Aspartates and exposed hydrophobic side chains lie close together at this site on a DUF551 domain-containing protein from Xenorhabdus. A binder has to cover the nonpolar groups while giving polar partners to any carboxylates it takes out of water. All structures and binding effects described here were computed, and would need testing by experiment.

Target sequence: MDWIKCSDRLPDIYADILFVRNGCNDVHTGYLSDILDVFYSYSDDGLFDIECITHWMELPEPPTGE

Starting antibody Fv: VH: QVQLVQSGAEVKKPGASVKVSCKAFGYTYTRYAIHWVRQAPGQGLEWVGMITFSSGNTNYAQKFQGRVTMTRDTSISTAYMELSRLRSDDTAVYYCARNRGVKTPDDIWGQGTMVTVSS VL: DIQMTQSPSSVSASVGDRVTIACRASESVLTLLNWYQQRPGKAPQLLIYAASSLQSGVPSRFSGSGSGTDFTLTINSLQPEDFATYYCQQHYGKQHTFGGGTKLEIK

This is the structural model for those sequences.
């Protein structure tokens, strides 16, 4: 899995993803909302303007029980 | 101008299903959700759920889990809400709406669809 | 689900009055709170988004404030067209809920 630049392609709205902010090493879980065009972070319980987010990736599939 | 046009009024018996359509006109941007909101006569607004137009992902209010199905057909810019196992307290006007975003500063509502459930 | 409580459920007022409507969330919704106006027989119309931002075309006599759990809509100098029902709506997370509404009636 590779990080996707927001400048190349934004994630689908309300899809749970990993994302990172400009100038910060913290990885957030959350989603892009169509209301206000913001990323919501579950980890911070906070909002980030779309311009503050540089990269995202899809969540990995959960492990199978095998 | 952007416009949401809904299907016509429906009269149903308890236990039946209803499917309401919501067609978008004058708009080509596809990264949005269609929200469904209902209002029983003389009552307040109640959020039913939403569907993302581009991917078809859905989120339903807990009250409607198991009875509502939302779909969309991107080729005709139309979203659908189907409510099954109808009962008399499902009698309401059902609205579709697209909320305001930064790139889409319009907040757009359909005209509403009256669904009447009676014996 | 986050419950939204509006107060009062109705208010009588005169043209020129100042009216304040409250909305309280059962959990923090940050600033993810809209205010809608609904006239009889019409679909709701957005007034305020992001708790305090005025929607384009809405008169400046409308204002919103608050964050977290406590929010207010204020209407300064009521006009005849302002007699309607007002709803708050939270859109925190993927479950959205409306308040019960406040009916503003002419005294």
């Amino acid at each position: 899995m590779d990080w996707i630049k927001c400048s190349d392609r934004l994630p689908d709205i309300y899809a749970d993803i990993l994302f990172v902010r400009n100038g910060c090493n913290d990885v957030h879980t959350g989603y892009l909302s169509d209301i206000l065009d913001v990323f919501y972070s579950y980890s911070d319980d906070g909002l980030f303007d779309i311009e503050c987010i540089t990269h995202w990736m899809e969540l990995p599939e959960p492990p199978t029980g095998e | 101008q952007v416009q949401l046009v809904q299907s016509g009024a429906e009269v149903k018996k308890p236990g039946a299903s209803v499917k309401v359509s919501c067609k978008a006109f004058g708009y080509t941007y596809t990264r949005y959700a269609i929200h469904w909101v209902r209002q029983a006569p003389g009552q307040g607004l109640e959020w039913v759920g939403m569907i993302t137009f581009s991917s078809g992902n859905t989120n339903y209010a807990q009250k409607f889990q198991g009875r509502v199905t939302m779909t969309r057909d991107t080729s005709i810019s139309t979203a659908y809400m189907e409510l099954s196992r109808l009962r008399s307290d499902d009698t309401a006007v059902y609205y579709c709406a697209r909320n305001r975003g930064v790139k889409t500063p319009d907040d757009i509502w359909g005209q509403g669809t009256m669904v009447t459930v009676s014996s | 689900d986050i419950q939204m409580t509006q107060s009062p459920s109705s208010v009588s007022a005169s043209v020129g009055d100042r009216v304040t409507i409250a909305c309280r969330a059962s959990e923090s919704v940050l600033t993810l709170l809209n205010w809608y106006q609904q006239r009889p027989g019409k679909a709701p119309q957005l007034l305020i988004y992001a708790a305090s931002s005025l929607q384009s075309g809405v008169p400046s006599r409308f204002s919103g404030s608050g964050s977290g759990t406590d929010f207010t809509l204020t209407i300064n100098s009521l006009q005849p067209e302002d007699f309607a029902t007002y709803y708050c709506q939270q859109h925190y997370g993927k479950q959205h809920t409306f308040g019960g509404g406040t009916k503003l009636e002419i005294k």

Binder residues carry H: or L: for the heavy or light chain, target residues have no prefix, and numbering is sequential along each chain. Initially, CDR-H1 and CDR-H2 lay against the loop containing Asp12, Ile13 and Tyr14, while CDR-H3 followed the loop from Asp34 to Asp37. The light chain shared both loops and covered strand residues including Asp16, Tyr40, Asp45 and Leu47. Each mutant was made from the current lead and compared with it.

The first mutant combined H:Arg31Asn with H:Gly101Tyr, and predicted binding improved. The arginine had rested against Leu10, Ile13 and Leu32, whereas the shorter asparagine hydrogen-bonded to the backbone of Pro11 and Ile13. H:Tyr101 packed against Ile35 and made a main-chain hydrogen bond with it, where glycine had only grazed the loop. H:Lys103 gained a salt bridge to Glu51, although CDR-H3 lost its backbone bonds to Asp37. Either replacement could have supplied the benefit, and both passed into the current lead.

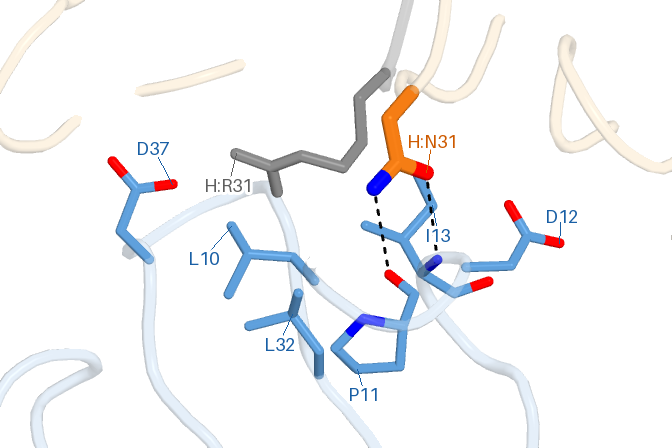
H:Arg31Asn beside Leu10, Pro11, Asp12, Ile13 and Leu32, with the old side chain gray, the new one orange and target residues blue. These views use one predicted model apiece and draw its polar contacts as dashes; the text goes by what most predictions agree on, which may be fewer bonds.

With H:Val102Asn and L:Tyr92Lys, predicted binding was essentially unchanged. The asparagine kept valine's contact with Leu36 and added a hydrogen bond to its backbone. In CDR-L3, lysine still lay against Tyr40 but exchanged tyrosine's hydrogen bonds to Tyr40 and Asp45 for an Asp45 salt bridge. Gains and losses may have balanced, and the current lead stood.

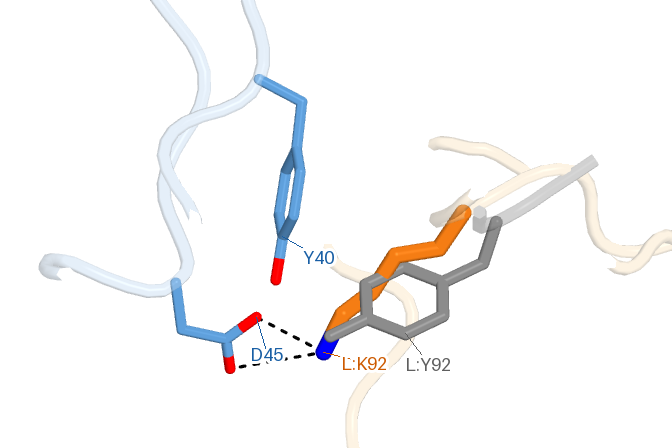
L:Tyr92Lys with Tyr40 and Asp45.

Pairing L:Tyr92Arg with L:Lys94Gly sharply reduced predicted binding. The mutant could not be placed reliably, so its contacts were unknown. L:Lys94 had packed against Tyr14 and Tyr31, bonded to the Tyr14 backbone and paired with Asp16. Glycine offers neither a long aliphatic chain nor a charge, a plausible but unisolated cause.

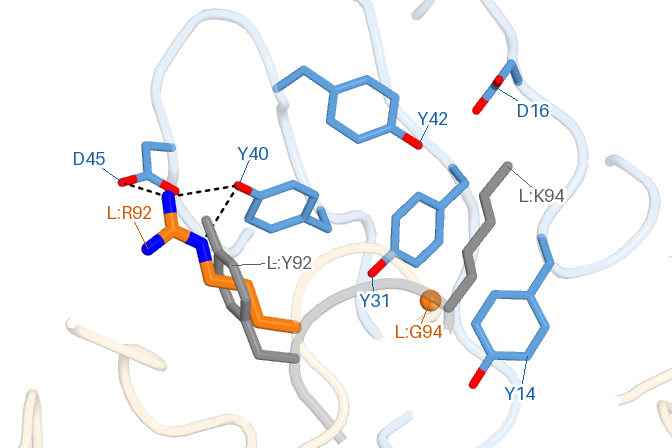
L:Tyr92Arg and L:Lys94Gly among Tyr14, Asp16, Tyr31, Tyr40 and Asp45.

H:Val102Asn, L:Thr31Phe and L:Tyr92Lys together left predicted affinity about the same. The phenylalanine reached Leu36 and Leu47 from a CDR-L1 position where threonine had made no lasting contact. H:Asn102 bonded to Asp37 in place of valine's packing on Leu36, and L:Lys92 again paired with Asp45. The added hydrophobic contact brought no evident net gain, and nothing was kept.

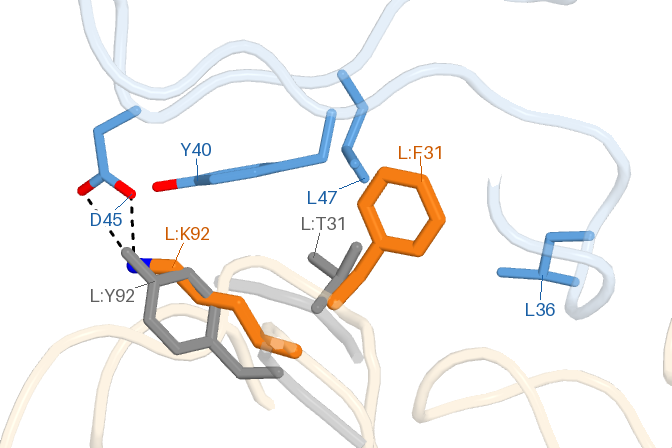
L:Tyr92Lys and L:Thr31Phe with Leu36, Tyr40, Asp45 and Leu47.

The predicted effect of H:Ser55Tyr with H:Arg100His was strongly negative. Serine had hydrogen-bonded to Asp12, and arginine had formed a salt bridge with Asp37. No dependable structure emerged, but a bulky ring and a mostly neutral histidine may have served those carboxylates poorly.

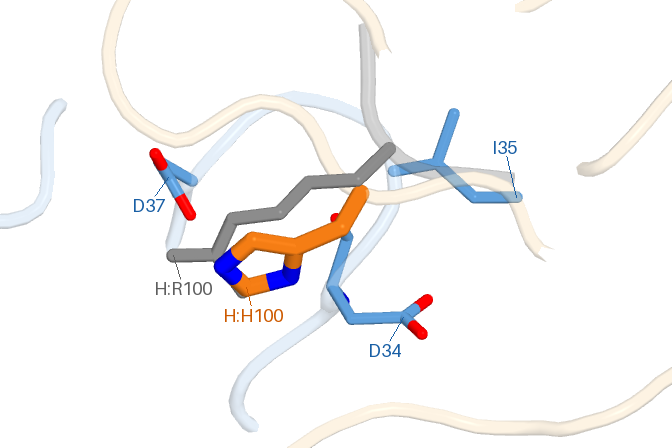
H:Arg100His near Asp34, Ile35 and Asp37.

A mutant carrying H:Asn31Gln, H:Tyr101Asp and L:Gly93Ile had much lower predicted affinity. Its binding geometry was uncertain. Glutamine may have been too long for asparagine's bonds to Pro11 and Ile13, while aspartate replaced the ring on Ile35 with a negative charge beside an acidic loop. Isoleucine might also have strained the backbone through which L:Gly93 bonded to Tyr31.

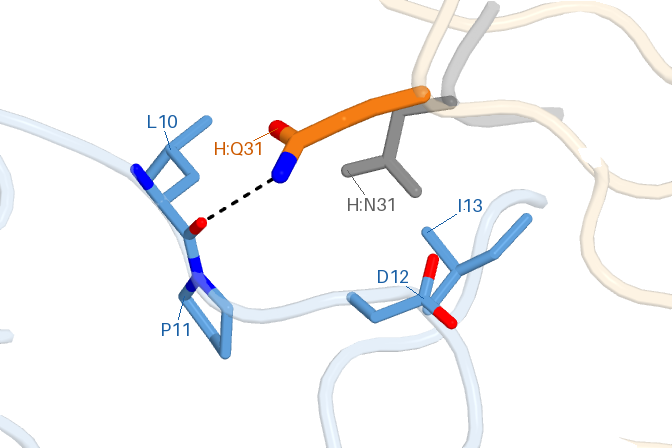
H:Asn31Gln beside the stretch from Leu10 to Ile13.

H:Asn99Leu and L:Leu30Lys greatly reduced predicted binding. The asparagine had only brushed Asp34 and Ile35, and the leucine had lain against Asp45, where a lysine might have seemed suitable. Without a trustworthy model of the complex, these modest contacts did not explain the loss.

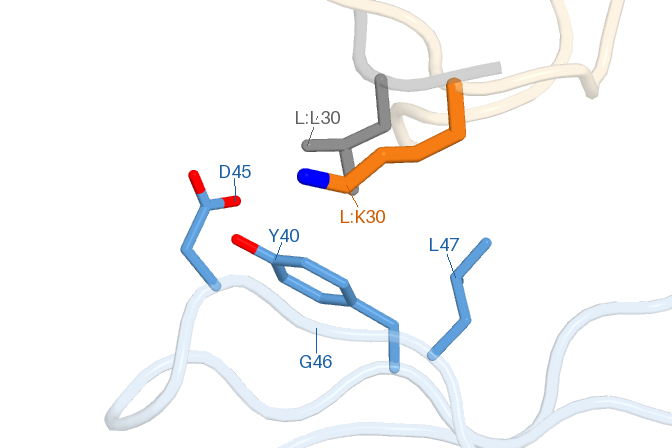
L:Leu30Lys with Tyr40, Asp45, Gly46 and Leu47.

For H:Tyr32Arg, H:Lys103Phe and L:Leu30Tyr, predicted affinity was far lower, and the binding orientation was unresolved. H:Tyr32 had made little contact, but phenylalanine could not reproduce the H:Lys103 salt bridge to Glu51, and tyrosine may have crowded the space leucine occupied beside Asp45.

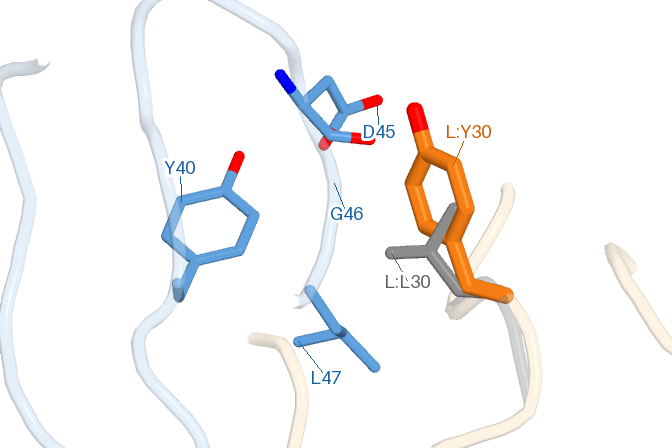
L:Leu30Tyr laid onto the earlier design's pose, near Tyr40, Asp45, Gly46 and Leu47.

Combining H:Ser54His, H:Arg100Ile and L:Leu32Val had a negative predicted effect. Histidine made fuller contact with Asp12 than serine had, and valine preserved leucine's contacts with Leu36 and Leu47. However, the H:Arg100 salt bridge to Asp37 disappeared, as did the H:Ala33 backbone bond to Asp34. Renewed backbone bonds from CDR-H3 to Asp37 apparently did not compensate.

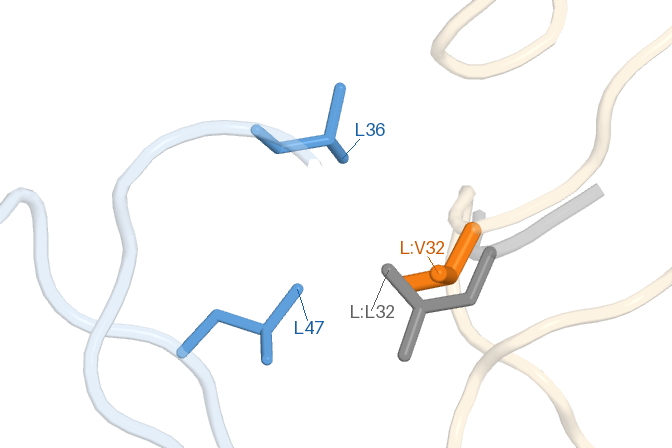
L:Leu32Val against Leu36 and Leu47.

H:Ser55Asn, H:Val102Asn and L:Thr31Phe improved predicted binding, and this mutant became the current lead. H:Asn55 kept serine's hydrogen bond to Asp12 and also packed against it. H:Asn102 added a bond to the Leu36 backbone, L:Phe31 covered Leu47, and H:Thr52 gained a bond to the Ile13 backbone while losing contact with Tyr14. The other two replacements had been neutral alongside L:Tyr92Lys, which suggested a contribution from H:Asn55 without isolating it.

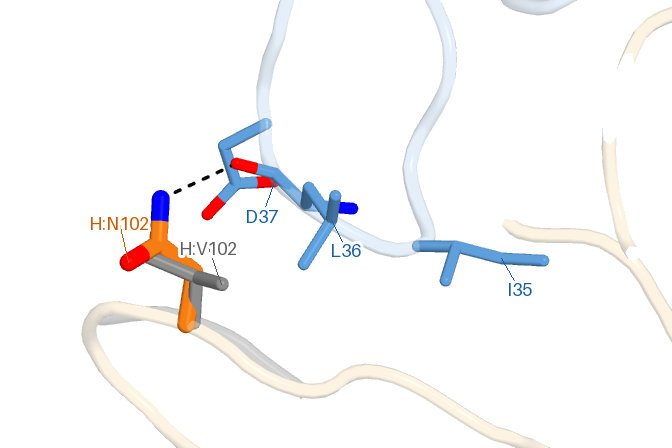
H:Val102Asn alongside Ile35, Leu36 and Asp37.

After H:Asn31Asp, L:Leu30Trp and L:Lys94Thr, predicted binding was severely reduced, with no credible placement on the target. Aspartate resembles asparagine in shape but lacks its amide donor, and would have sat near Asp12. Threonine could not replace lysine's salt bridge to Asp16, and tryptophan added bulk beside Asp45. Any of these could have contributed.

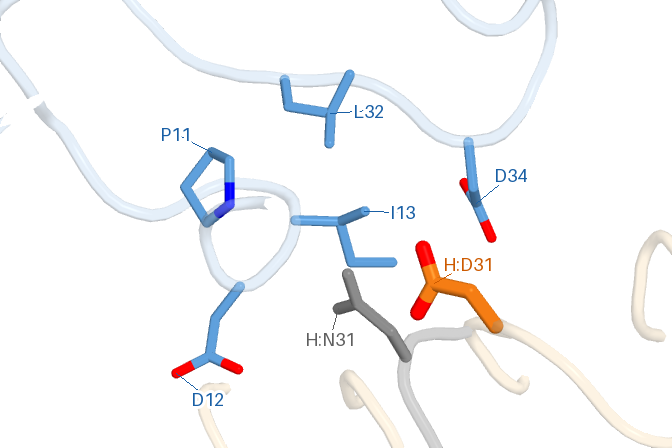
H:Asn31Asp laid onto the earlier design's pose, with Pro11, Asp12, Ile13 and Asp34.

The combination of H:Asn31Ser, H:Tyr101Ser and L:Tyr92Glu gave much lower predicted affinity. New contacts could not be assigned. The serines probably gave up bonds to Pro11 and Ile13 and packing on Ile35, while glutamate may have repelled Asp45, formerly tyrosine's hydrogen-bond partner.

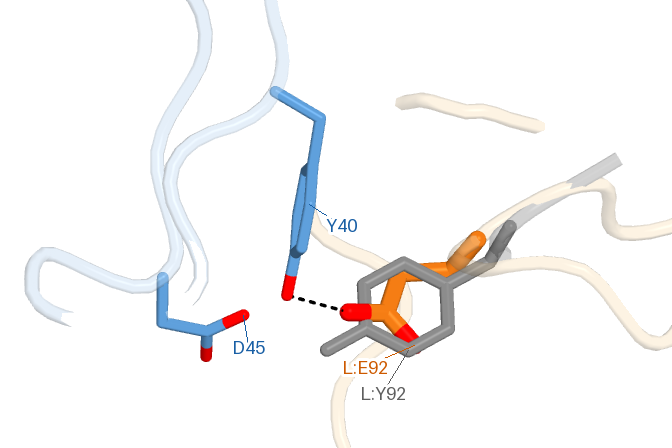
L:Tyr92Glu near Tyr40 and Asp45.

When H:Asn31Ser was joined instead by L:Leu30Met and L:Gly93Leu, the predicted effect was again strongly negative. Serine merely skimmed Ile13, without asparagine's bonds to the backbone, and H:Thr52 and H:Asn102 also lost their bonds to the target's main chain. Methionine added contact with Leu47, and L:Leu93 reached Tyr40 while keeping the backbone bond to Tyr31. Extra packing seemed a poor exchange for those hydrogen bonds.

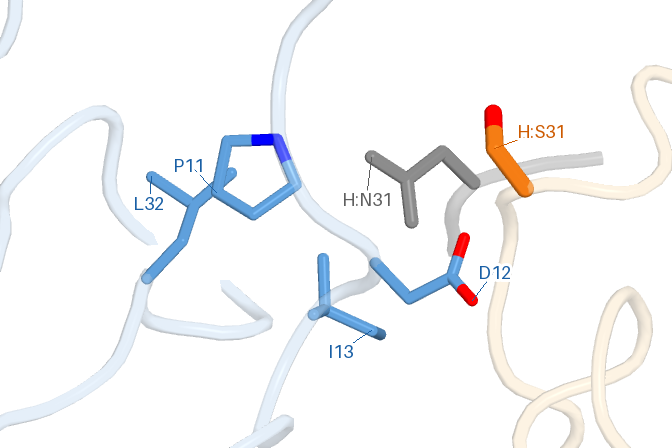
H:Asn31Ser with Pro11, Asp12, Ile13 and Leu32.

H:Asn55Arg, L:Leu30Tyr and L:Lys94Tyr lowered predicted affinity steeply and left the complex poorly defined. Tyrosine at L:94 removed the charge that had paired with Asp16. The larger side chains at H:55 and L:30 may also have fitted badly against Asp12 and Asp45, respectively.

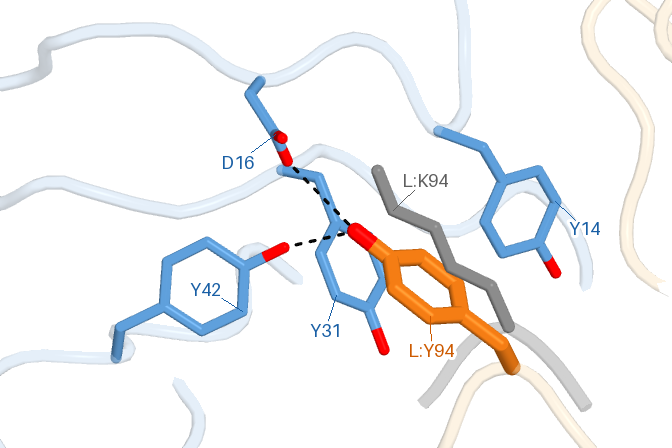
L:Lys94Tyr among Tyr14, Asp16, Tyr31 and Tyr42.

With H:Ala33Trp, H:Asn55His and L:Leu30His, predicted binding was greatly reduced. Tryptophan lay against Ile13 and Asp34 without alanine's backbone bond, H:His55 touched Asp12 without hydrogen-bonding, and L:His30 met Leu47 instead of Asp45. The Fv shifted, perhaps to accommodate the indole, and although CDR-H2 gained other contacts, H:Asn31 lost its bonds to Pro11 and Ile13.

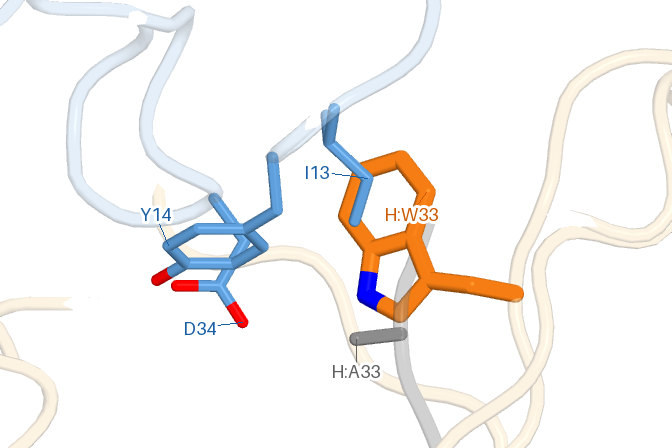
H:Ala33Trp beside Ile13, Tyr14 and Asp34.

H:Ala33Ser, H:Lys103Arg and L:Tyr92Arg gave lower predicted affinity. Serine added a hydrogen bond to Asp34, H:Arg103 kept the Glu51 salt bridge while reaching Asp37 and Ile50, and L:Arg92 bonded to Tyr40 and paired with Asp45. Tyrosine's packing was lost, but otherwise the contacts offered little explanation.

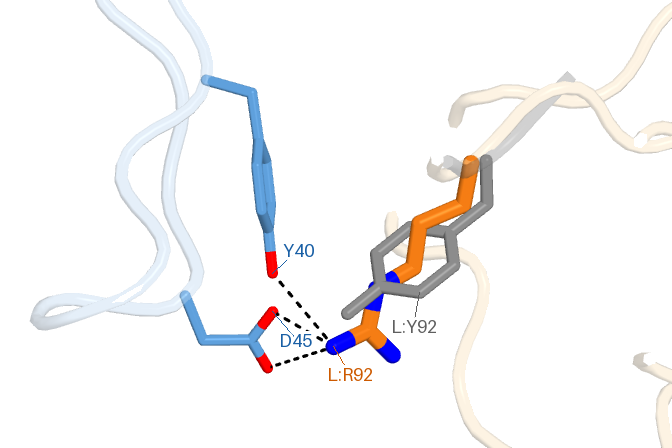
L:Tyr92Arg with Tyr40 and Asp45.

The predicted effect of H:Asn102Arg, H:Asp107Phe and L:Tyr92Lys was positive, making this mutant the current lead. Where asparagine had engaged only Leu36, arginine formed a salt bridge with Asp37, packed against Asp34 and made main-chain bonds with Leu36 and Asp37. Phenylalanine covered Ile35, replacing an aspartate with no stable partner, and L:Lys92 paired with Asp45. CDR-H3 redistributed its contacts: H:Asn99 bonded to the Asp34 backbone, while H:Arg100 released Asp37 and H:Tyr101 released Ile35. Since earlier mutants with L:Lys92 had been neutral, the heavy-chain pair seemed the likelier source of the gain.

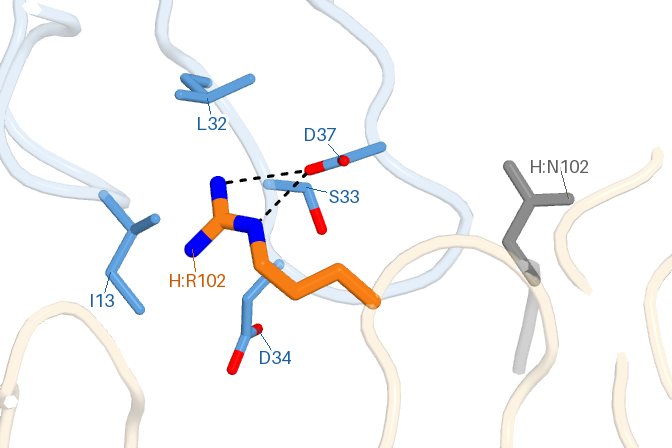
H:Asn102Arg near Ile13, Asp34 and Asp37, with the old binder laid onto the new pose.

Introducing H:Asn31Ser, H:Thr52Asn and H:Lys103Glu sharply reduced predicted binding. Serine lost asparagine's hold on Pro11 and Ile13, H:Asn52 bonded to Asp12 instead of the Ile13 backbone, and the charge reversal removed the Glu51 salt bridge. New hydrogen bonds from H:His35 and H:Asn57 appeared only to substitute for those lost by H:Ala33 and H:Ser54.

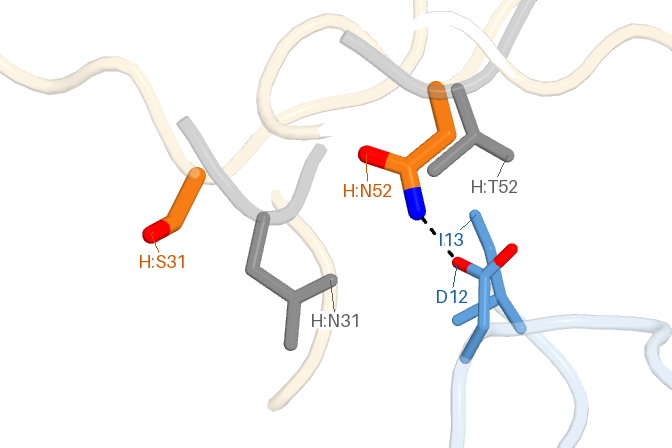
H:Asn31Ser and H:Thr52Asn beside Asp12 and Ile13, with the old binder laid onto the new pose.

The best design overall therefore differed from the start by H:Arg31Asn, H:Ser55Asn, H:Gly101Tyr, H:Val102Arg, H:Asp107Phe, L:Thr31Phe and L:Tyr92Lys. Its predicted binding was greatly improved, with moderate confidence in the modelled interface.

Its sequence: VH: QVQLVQSGAEVKKPGASVKVSCKAFGYTYTNYAIHWVRQAPGQGLEWVGMITFSNGNTNYAQKFQGRVTMTRDTSISTAYMELSRLRSDDTAVYYCARNRYRKTPDFIWGQGTMVTVSS VL: DIQMTQSPSSVSASVGDRVTIACRASESVLFLLNWYQQRPGKAPQLLIYAASSLQSGVPSRFSGSGSGTDFTLTINSLQPEDFATYYCQQHKGKQHTFGGGTKLEIK

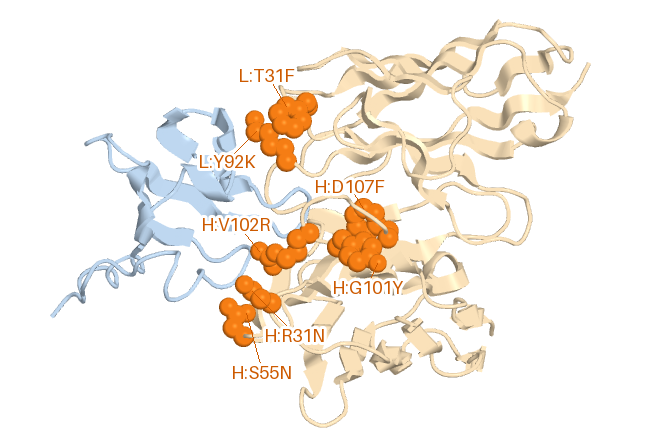
The whole final complex, with the target pale blue, the binder pale orange and side chains that differ from the start as orange spheres.

The predictions favored compact hydrogen-bonding side chains against the Asp12 loop: asparagine at H:31 and H:55, supported by H:Thr52 and H:Ser54. They favored long basic residues at the other carboxylates, with L:Lys94 on Asp16, H:Arg102 on Asp37 and H:Lys103 on Glu51, while either lysine or tyrosine at L:92 suited Tyr40 and Asp45. Hydrophobic cover came from H:Phe107 on Ile35 and from L:Leu30, L:Phe31 and L:Leu32 on Leu47. Small residues were preferred at H:33 and L:93, which bonded through their backbones.

Because replacements always came in groups, these individual preferences remained inferences. The predictions argued most consistently against adding acidic residues to the interface, putting rings at H:55, or replacing H:Asn31, L:Leu30 or L:Lys94, since every mutant that did so had much lower predicted affinity.